Reshaping an antibody Fv against BH2886

A glutamine at the end of a helix in BH2886, a protein from Halalkalibacterium halodurans, sat where both chains of a designed antibody Fv converged. Around it lay a hydrophobic patch, a short loop and a helix bearing both positive and negative charges. All structures here were modeled, so every effect on binding is a prediction rather than a measurement.

Target sequence: MNKEDALRSFVKEVKKGKQQLKDKRFEEGIQTLTPYIELFRQTDVAEPQVFVSYAIAQLRTGEFEGFLRTVEDIKGMELKTEAEVKAVEKLEGFLHDVLAQLASSDKQL

Starting design: VH: EVQLVESGGGLVQPGGSLRLSCEASEINLRYYQMNWVRQAPGKGLEWVSIIGNGQFKNYADSVKGRFTISRDNSKNTMYLQMNSLRAEDTAVYYCARAERKEGFDFWGQGTLVTVSS VL: QSVLTQPPSVSAAPGQKVTISCSGSSSNIGISRVSWYQQLPGTAPKLLIYDNSKRPSGIPDRFSGSKSGTSATLGITGLQTGDEADYYCGTIDLSAKGWVFGGGTKLTVL

Co-folded model of the target and the binder:
Amino acid sequence: MNKEDALRSFVKEVKKGKQQLKDKRFEEGIQTLTPYIELFRQTDVAEPQVFVSYAIAQLRTGEFEGFLRTVEDIKGMELKTEAEVKAVEKLEGFLHDVLAQLASSDKQL
Amino acid sequence: EVQLVESGGGLVQPGGSLRLSCEASEINLRYYQMNWVRQAPGKGLEWVSIIGNGQFKNYADSVKGRFTISRDNSKNTMYLQMNSLRAEDTAVYYCARAERKEGFDFWGQGTLVTVSS
Amino acid sequence: QSVLTQPPSVSAAPGQKVTISCSGSSSNIGISRVSWYQQLPGTAPKLLIYDNSKRPSGIPDRFSGSKSGTSATLGITGLQTGDEADYYCGTIDLSAKGWVFGGGTKLTVL
């Protein structure tokens, strides 16, 4: 199975999940995208923008440890387009804000 | 150190049921992909089932419809409900954590299921 | 009838080198990262190689891995009698939407 065939087997669910996130249905979108995330994190053909959208949804729903794990998946990916670079830069901004918040709340961790 | 401890194996007749447990320590199972992998006596490893974050679950074709994987995060425990057991299900059953690019980085010691008349 | 094909056995003398092949397809090795597992007699499998070629902490550098196309290879140099074990390759298979393993290779050190 080549990259195109692999992606084709998940196209419908990825499209549905992306639309759910766009509609701010974050928990539904996470659930819809999870099979893709769980399988493709082990591959060299994962689409970075789907992982970024998933990570942001995890942050929106308070799934912070999941967010950090998804960020680690993204760090290992090759970015090939300007859109992918920009998506990751946005995510890095969110990560920085999360880490800064934790540092300022050292007693509450 | 991360530990995974399986339990619930035993001798059962064909058509019977068993529920396996995998209790974890030093990690919160909620955040990890967990898997069951089995090994029939004298044979190789066979992937059985996966449970990921949320409600993602899947099964090998050989057990689909008969086995159900689940997780109880409050007990930090994963389960495998095995129904309609057959002789070919006889195996040592391992639980294993899959982590990002690392594959199965932690394994339990296994629990033996014997399906015999 | 494993999805990934390995030789059933290999053997060599102490100090020598062996390789163990793992042949798959475009739905698994061709797109997914390969891991290798060592199983000593009577024990659970242990991760030996991950991400095609990386070693976990505690695994000596005489164990190596590589991947090319739809195949992967485990290399073991400086063979020791303690290396006598079964070795498995494993990876995600997107067609199965889960993991698959090779049939295993028994290494005998003579």

Numbering runs sequentially along each chain and follows no antibody scheme. Binder residues are marked VH or VL, and all others belong to the target. The glutamine, Gln42, met VH Arg100 and VL Arg33, Ile92 and Trp99. Each trial was compared with the current lead, initially the starting design.

The first trial was VL S27F + VL G98Y. VL Ser27 in CDR-L1 had grazed Met1, and VL Gly98 in CDR-L3 had grazed Leu39. The variant ranked far worse and was discarded. It had no reliable pose from which to read contacts, although an aromatic ring may have found too little room where the glycine stood.

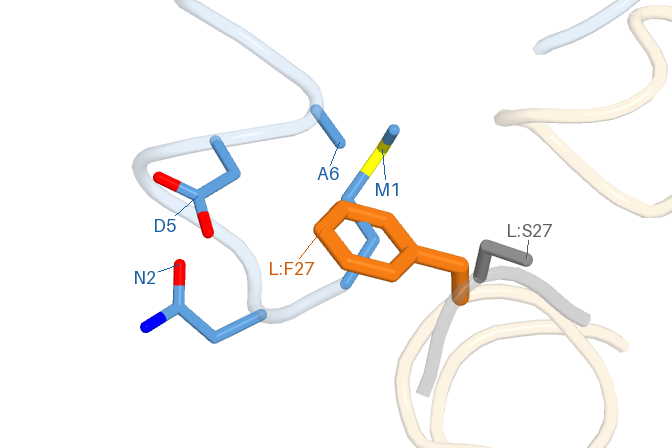
VL S27F overlaid on the starting pose near Met1, Asn2, Asp5 and Ala6, with the old side chain gray, the new one orange and target residues blue. In every panel, a dashed line is a polar contact in that particular model; only those that persist from model to model count as bonds in the text.

Next came VH E102L + VL G98W, replacing a CDR-H3 glutamate at the fringe of Gln42 and the same glycine beside Leu39. Predicted affinity decreased sharply, again without a dependable pose, and the pair was dropped. Both aromatic replacements of VL Gly98 had fared badly, consistent with a cramped position, though neither was tested alone.

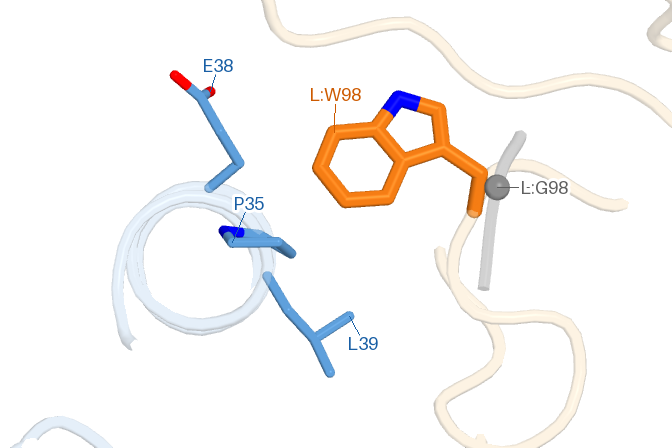
VL G98W beside Pro35, Glu38 and Leu39.

VH K101M + VH G103L altered CDR-H3, where the lysine had hydrogen-bonded to the backbone of Gly76 and the glycine had brushed Gln42. This variant came out far behind in the prediction and was set aside. The model could not place it with confidence. Methionine lacks lysine's hydrogen-bond donor, and leucine restricts a backbone that glycine leaves flexible, so either could have mattered.

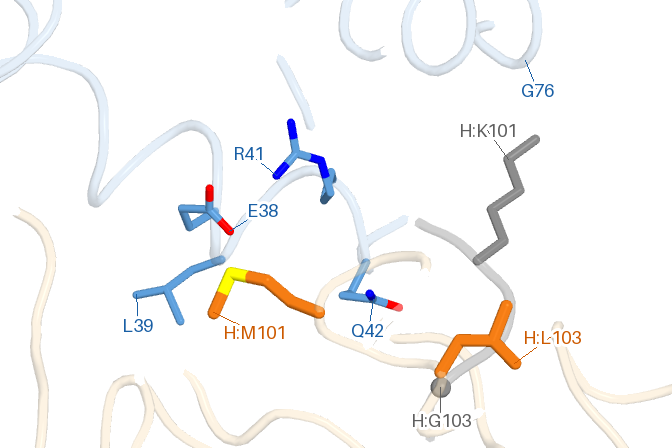
VH K101M + VH G103L overlaid on the starting pose near Arg41, Gln42 and Gly76.

In VH Q33Y + VL S26Y, the CDR-H1 glutamine had hydrogen-bonded to both the side chain and backbone of Glu38, and the CDR-L1 serine to the backbone of Met1. The pair was predicted to be very harmful and was not kept. No trustworthy pose emerged. Tyrosine can also form hydrogen bonds, but its hydroxyl sits beyond a rigid ring and may have overshot these partners.

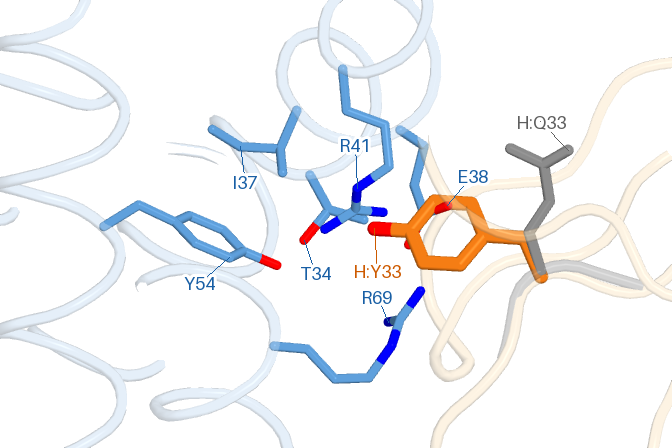
VH Q33Y overlaid on the starting pose near Thr34, Glu38, Arg41 and Arg69.

VH G52R + VH N53F changed neighbors in CDR-H2. The glycine had lain just within reach of Glu38, to which the asparagine's backbone made a hydrogen bond. The result ranked far worse, leaving the starting design in place. Its pose was too uncertain to interpret, but two large side chains plausibly crowded the turn.

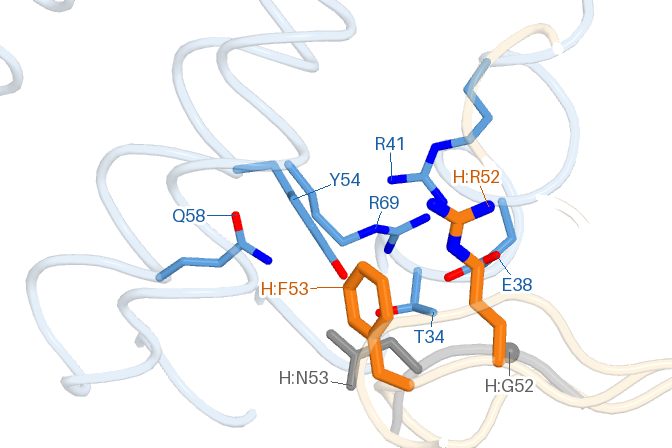
VH G52R + VH N53F overlaid on the starting pose near Glu38, Arg41 and Arg69.

The sixth trial was VH Y31R + VH F56Y. VH Tyr31 in CDR-H1 had rested against Glu65, with a backbone hydrogen bond to Arg69, while VH Phe56 in CDR-H2 covered Pro35, Glu38 and Leu39. Predicted affinity increased, and the variant became the current lead. VH Arg31 formed a salt bridge with Glu65, and VH Tyr56 retained the old ring's partners. Elsewhere, VH Arg30 gained a salt bridge to Glu65 and VH Arg100 one to Asp73, while VH Gln55 left Gln31. Better charge pairing along this helix probably contributed, though the two substitutions were not separated.

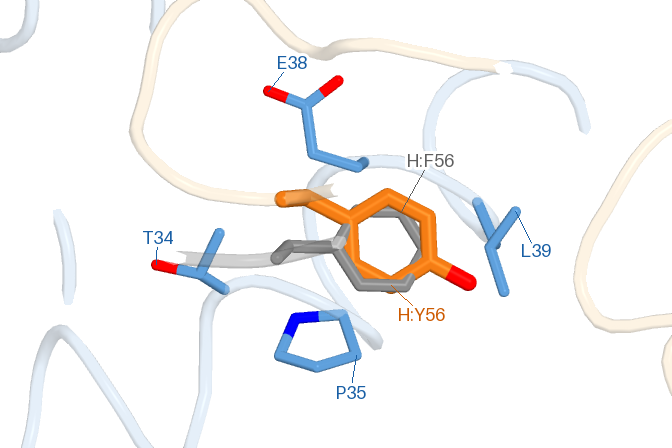
VH F56Y against Thr34, Pro35, Glu38 and Leu39.

VH R30K + VH R31Y then replaced both arginines that formed salt bridges with Glu65. The variant ranked worse, so the arginines stayed. VH Lys30 kept its salt bridge, whereas the restored VH Tyr31 offered Glu65 packing and a hydrogen bond and regained its backbone bond to Arg69. VL contacts with Lys3 and Phe10 also disappeared. The result fitted a preference for positive charge near Glu65, without ruling out a cost from the lysine.

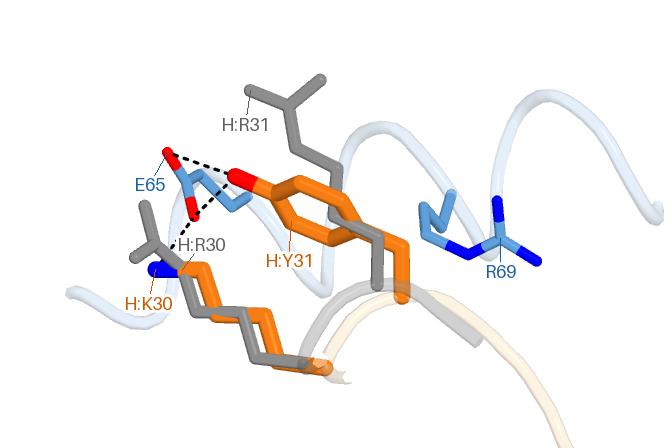
VH R30K + VH R31Y near Glu65 and Arg69.

In VH N53D + VL S32A, the asparagine had made its backbone hydrogen bond to Glu38, and the CDR-L1 serine had bonded to the backbone of Gln42. The pair came out ahead in the prediction and was carried forward as the current lead. VH Asp53 formed salt bridges with Arg41 and Arg69, while VL Ala32 only skimmed Gln42 and Thr43. Aspartate adds charge with almost no added bulk, and pairing with the arginines may have outweighed repulsion from nearby Glu38. The alanine's share remained unknown.

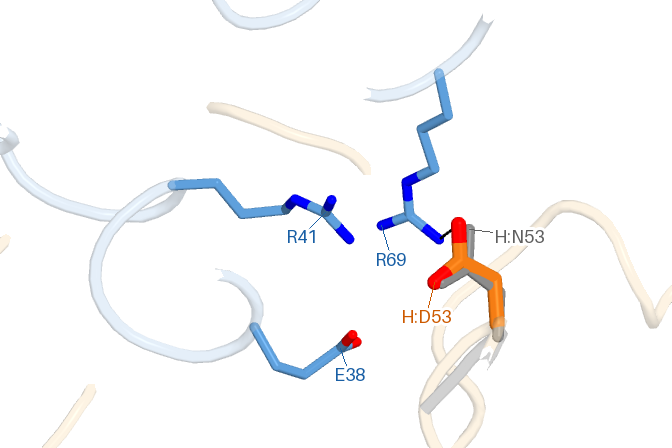
VH N53D among Glu38, Arg41 and Arg69.

The ninth trial was VH R100F + VL R33Y. VH Arg100 in CDR-H3 had paired with Asp73. VL Arg33 in CDR-L1 had paired with Asp44 and hydrogen-bonded to the backbone from Arg41 to Thr43. A large decrease in predicted affinity ruled the variant out. VH Phe100 lay against Arg41 and Gly76, and VL Tyr33 kept much of the backbone bonding, but neither could form a salt bridge. The bridges from VH Arg30 to Glu65 and VH Asp53 to Arg69 also vanished. Packing apparently could not replace the lost charge pairs.

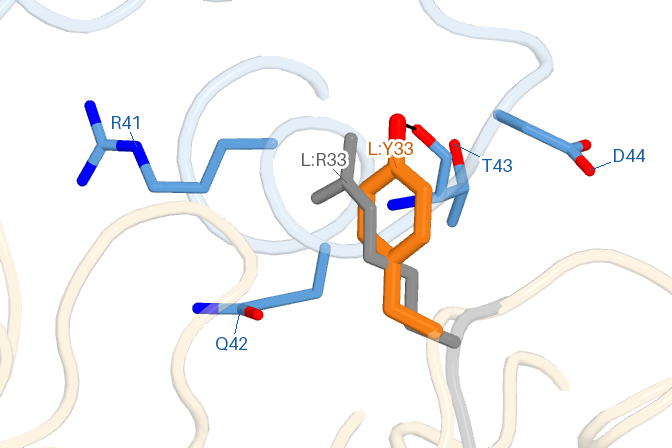
VL R33Y alongside Arg41, Gln42, Thr43 and Asp44.

VH E99R + VH R100F replaced a CDR-H3 glutamate that by now scarcely reached Gln42, along with the arginine paired with Asp73. It ranked worse and was not adopted. VH Arg99 made a backbone hydrogen bond to Gln42, and VH Phe100 touched Arg41, Asp73 and Met77. Moving the positive charge along the loop did not restore the salt bridge, which may explain the decline.

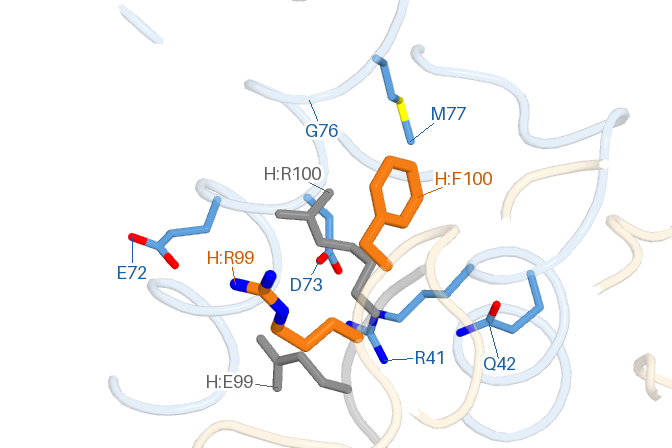
VH E99R + VH R100F near Arg41, Gln42, Asp73 and Met77.

VH A98R + VH R100F combined the same replacement of Asp73's partner with a change to a CDR-H3 alanine marginally in contact with Gln42. This was predicted to be strongly harmful, and the current lead stood. VH Arg98 leaned on Gln42 and VH Phe100 again met Arg41, Asp73 and Met77, while VL Arg33 lost its salt bridge to Asp44. Every variant containing VH Phe100 had fallen behind, suggesting that the arginine mattered, although each carried another substitution.

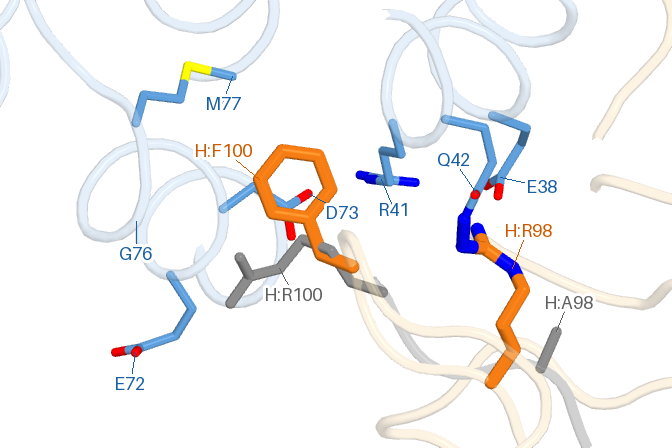
VH A98R + VH R100F near Arg41, Gln42, Asp73 and Met77.

In VH Y32D + VL L94Y, the CDR-H1 tyrosine had only skirted Arg69, and the CDR-L3 leucine had nestled against Phe10 and Phe40. Predicted affinity decreased, so neither was retained. VH Asp32 gained no salt bridge with Arg69. VL Tyr94 left Phe10 for Leu39, Phe40 and Thr43, hydrogen-bonding to the Leu39 backbone, and VH Asp53 lost its bridge to Arg41. The hydrophobic patch may suit a compact aliphatic group, or the added acid may have disturbed CDR-H1.

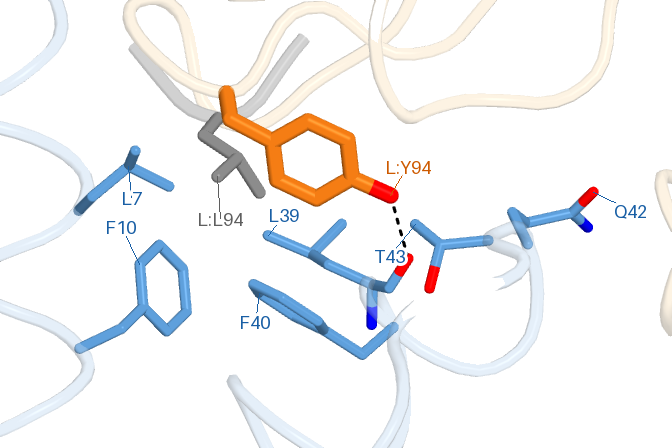
VL L94Y near Phe10, Leu39, Phe40 and Thr43.

VH Q33S + VL K97M replaced the glutamine bonded to Glu38 and a CDR-L3 lysine lying against Phe10 and Leu39. The pair was predicted to be harmless but offered no clear gain, and the current lead was unchanged. VH Ser33 hydrogen-bonded to Glu38 and Arg69, while VL Met97 contacted Pro35, Tyr36 and Leu39. A small polar group seemed adequate at the first position, and the lysine had probably contributed mainly through its hydrocarbon stem.

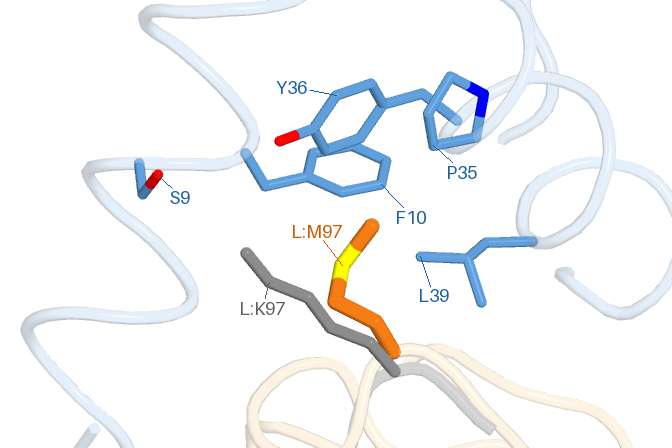
VL K97M near Phe10, Pro35, Tyr36 and Leu39.

VL I92V + VL L94I modified CDR-L3, where the isoleucine had touched Leu39 and Gln42 and the leucine Phe10 and Phe40. The variant ranked about level and was not carried forward. VL Val92 kept the same partners, and VL Ile94 settled against Leu7 and Phe40. This surface appeared to tolerate modest changes in aliphatic shape.

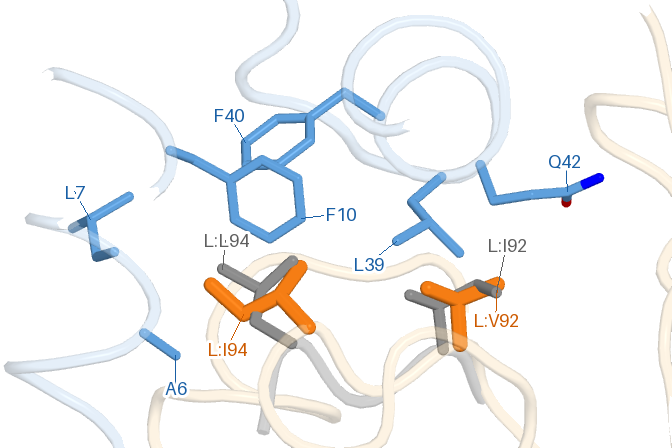
VL I92V + VL L94I near Leu7, Phe10, Leu39, Phe40 and Gln42.

VH D53E + VL S27I changed the aspartate bridging Arg41 and Arg69 and a serine now resting on Lys3. Predicted affinity was essentially unchanged, and the current lead remained. VH Glu53 preserved both salt bridges, and VL Ile27 still touched Lys3. Charge seemed to matter more than exact length at VH position 53.

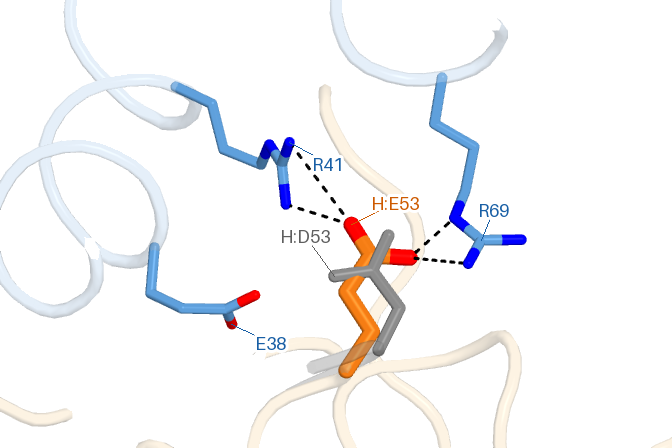
VH D53E among Glu38, Arg41 and Arg69.

The best design overall was that of the eighth trial, carrying VH Y31R + VH N53D + VH F56Y + VL S32A. It ranked far better than the start, with moderate confidence in its modeled interface. In this model VH Arg30 held the salt bridge to Glu65, while VH Arg31 made a backbone hydrogen bond to Arg69.

Final design: VH: EVQLVESGGGLVQPGGSLRLSCEASEINLRRYQMNWVRQAPGKGLEWVSIIGDGQYKNYADSVKGRFTISRDNSKNTMYLQMNSLRAEDTAVYYCARAERKEGFDFWGQGTLVTVSS VL: QSVLTQPPSVSAAPGQKVTISCSGSSSNIGIARVSWYQQLPGTAPKLLIYDNSKRPSGIPDRFSGSKSGTSATLGITGLQTGDEADYYCGTIDLSAKGWVFGGGTKLTVL

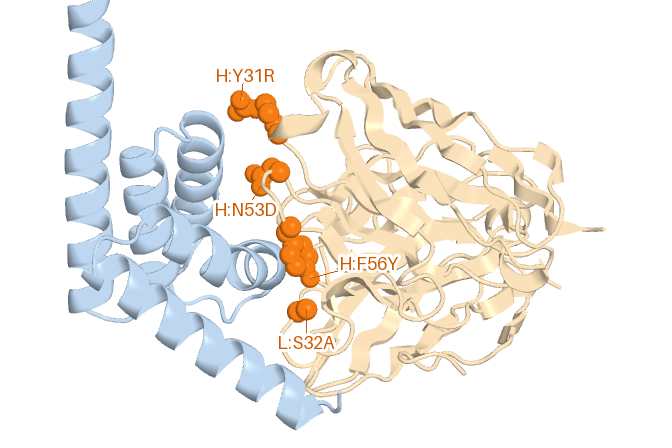
The final complex, with the target pale blue, the binder pale orange and side chains that differ from the start as orange spheres.

For this target, the predictions favored matching each local charge: arginines at VH 30 and 31 near Glu65, an acid at VH 53 for Arg41 and Arg69, and arginines at VH 100 for Asp73 and VL 33 for Asp44. VH 33 suited a small or medium polar group facing Glu38, and VH 56 an aromatic ring over Pro35 and Leu39. VL 92, 94 and 97 suited aliphatic surfaces against the patch around Phe10, Leu39 and Phe40, while VL Arg33 and Trp99 enclosed Gln42. Although all the evidence came from paired substitutions, the predictions argued against trading salt-bridging arginines for aromatic rings, removing VH Lys101 from the Gly76 backbone, or putting bulky side chains in place of the glycines at VH 52, VH 103 and VL 98.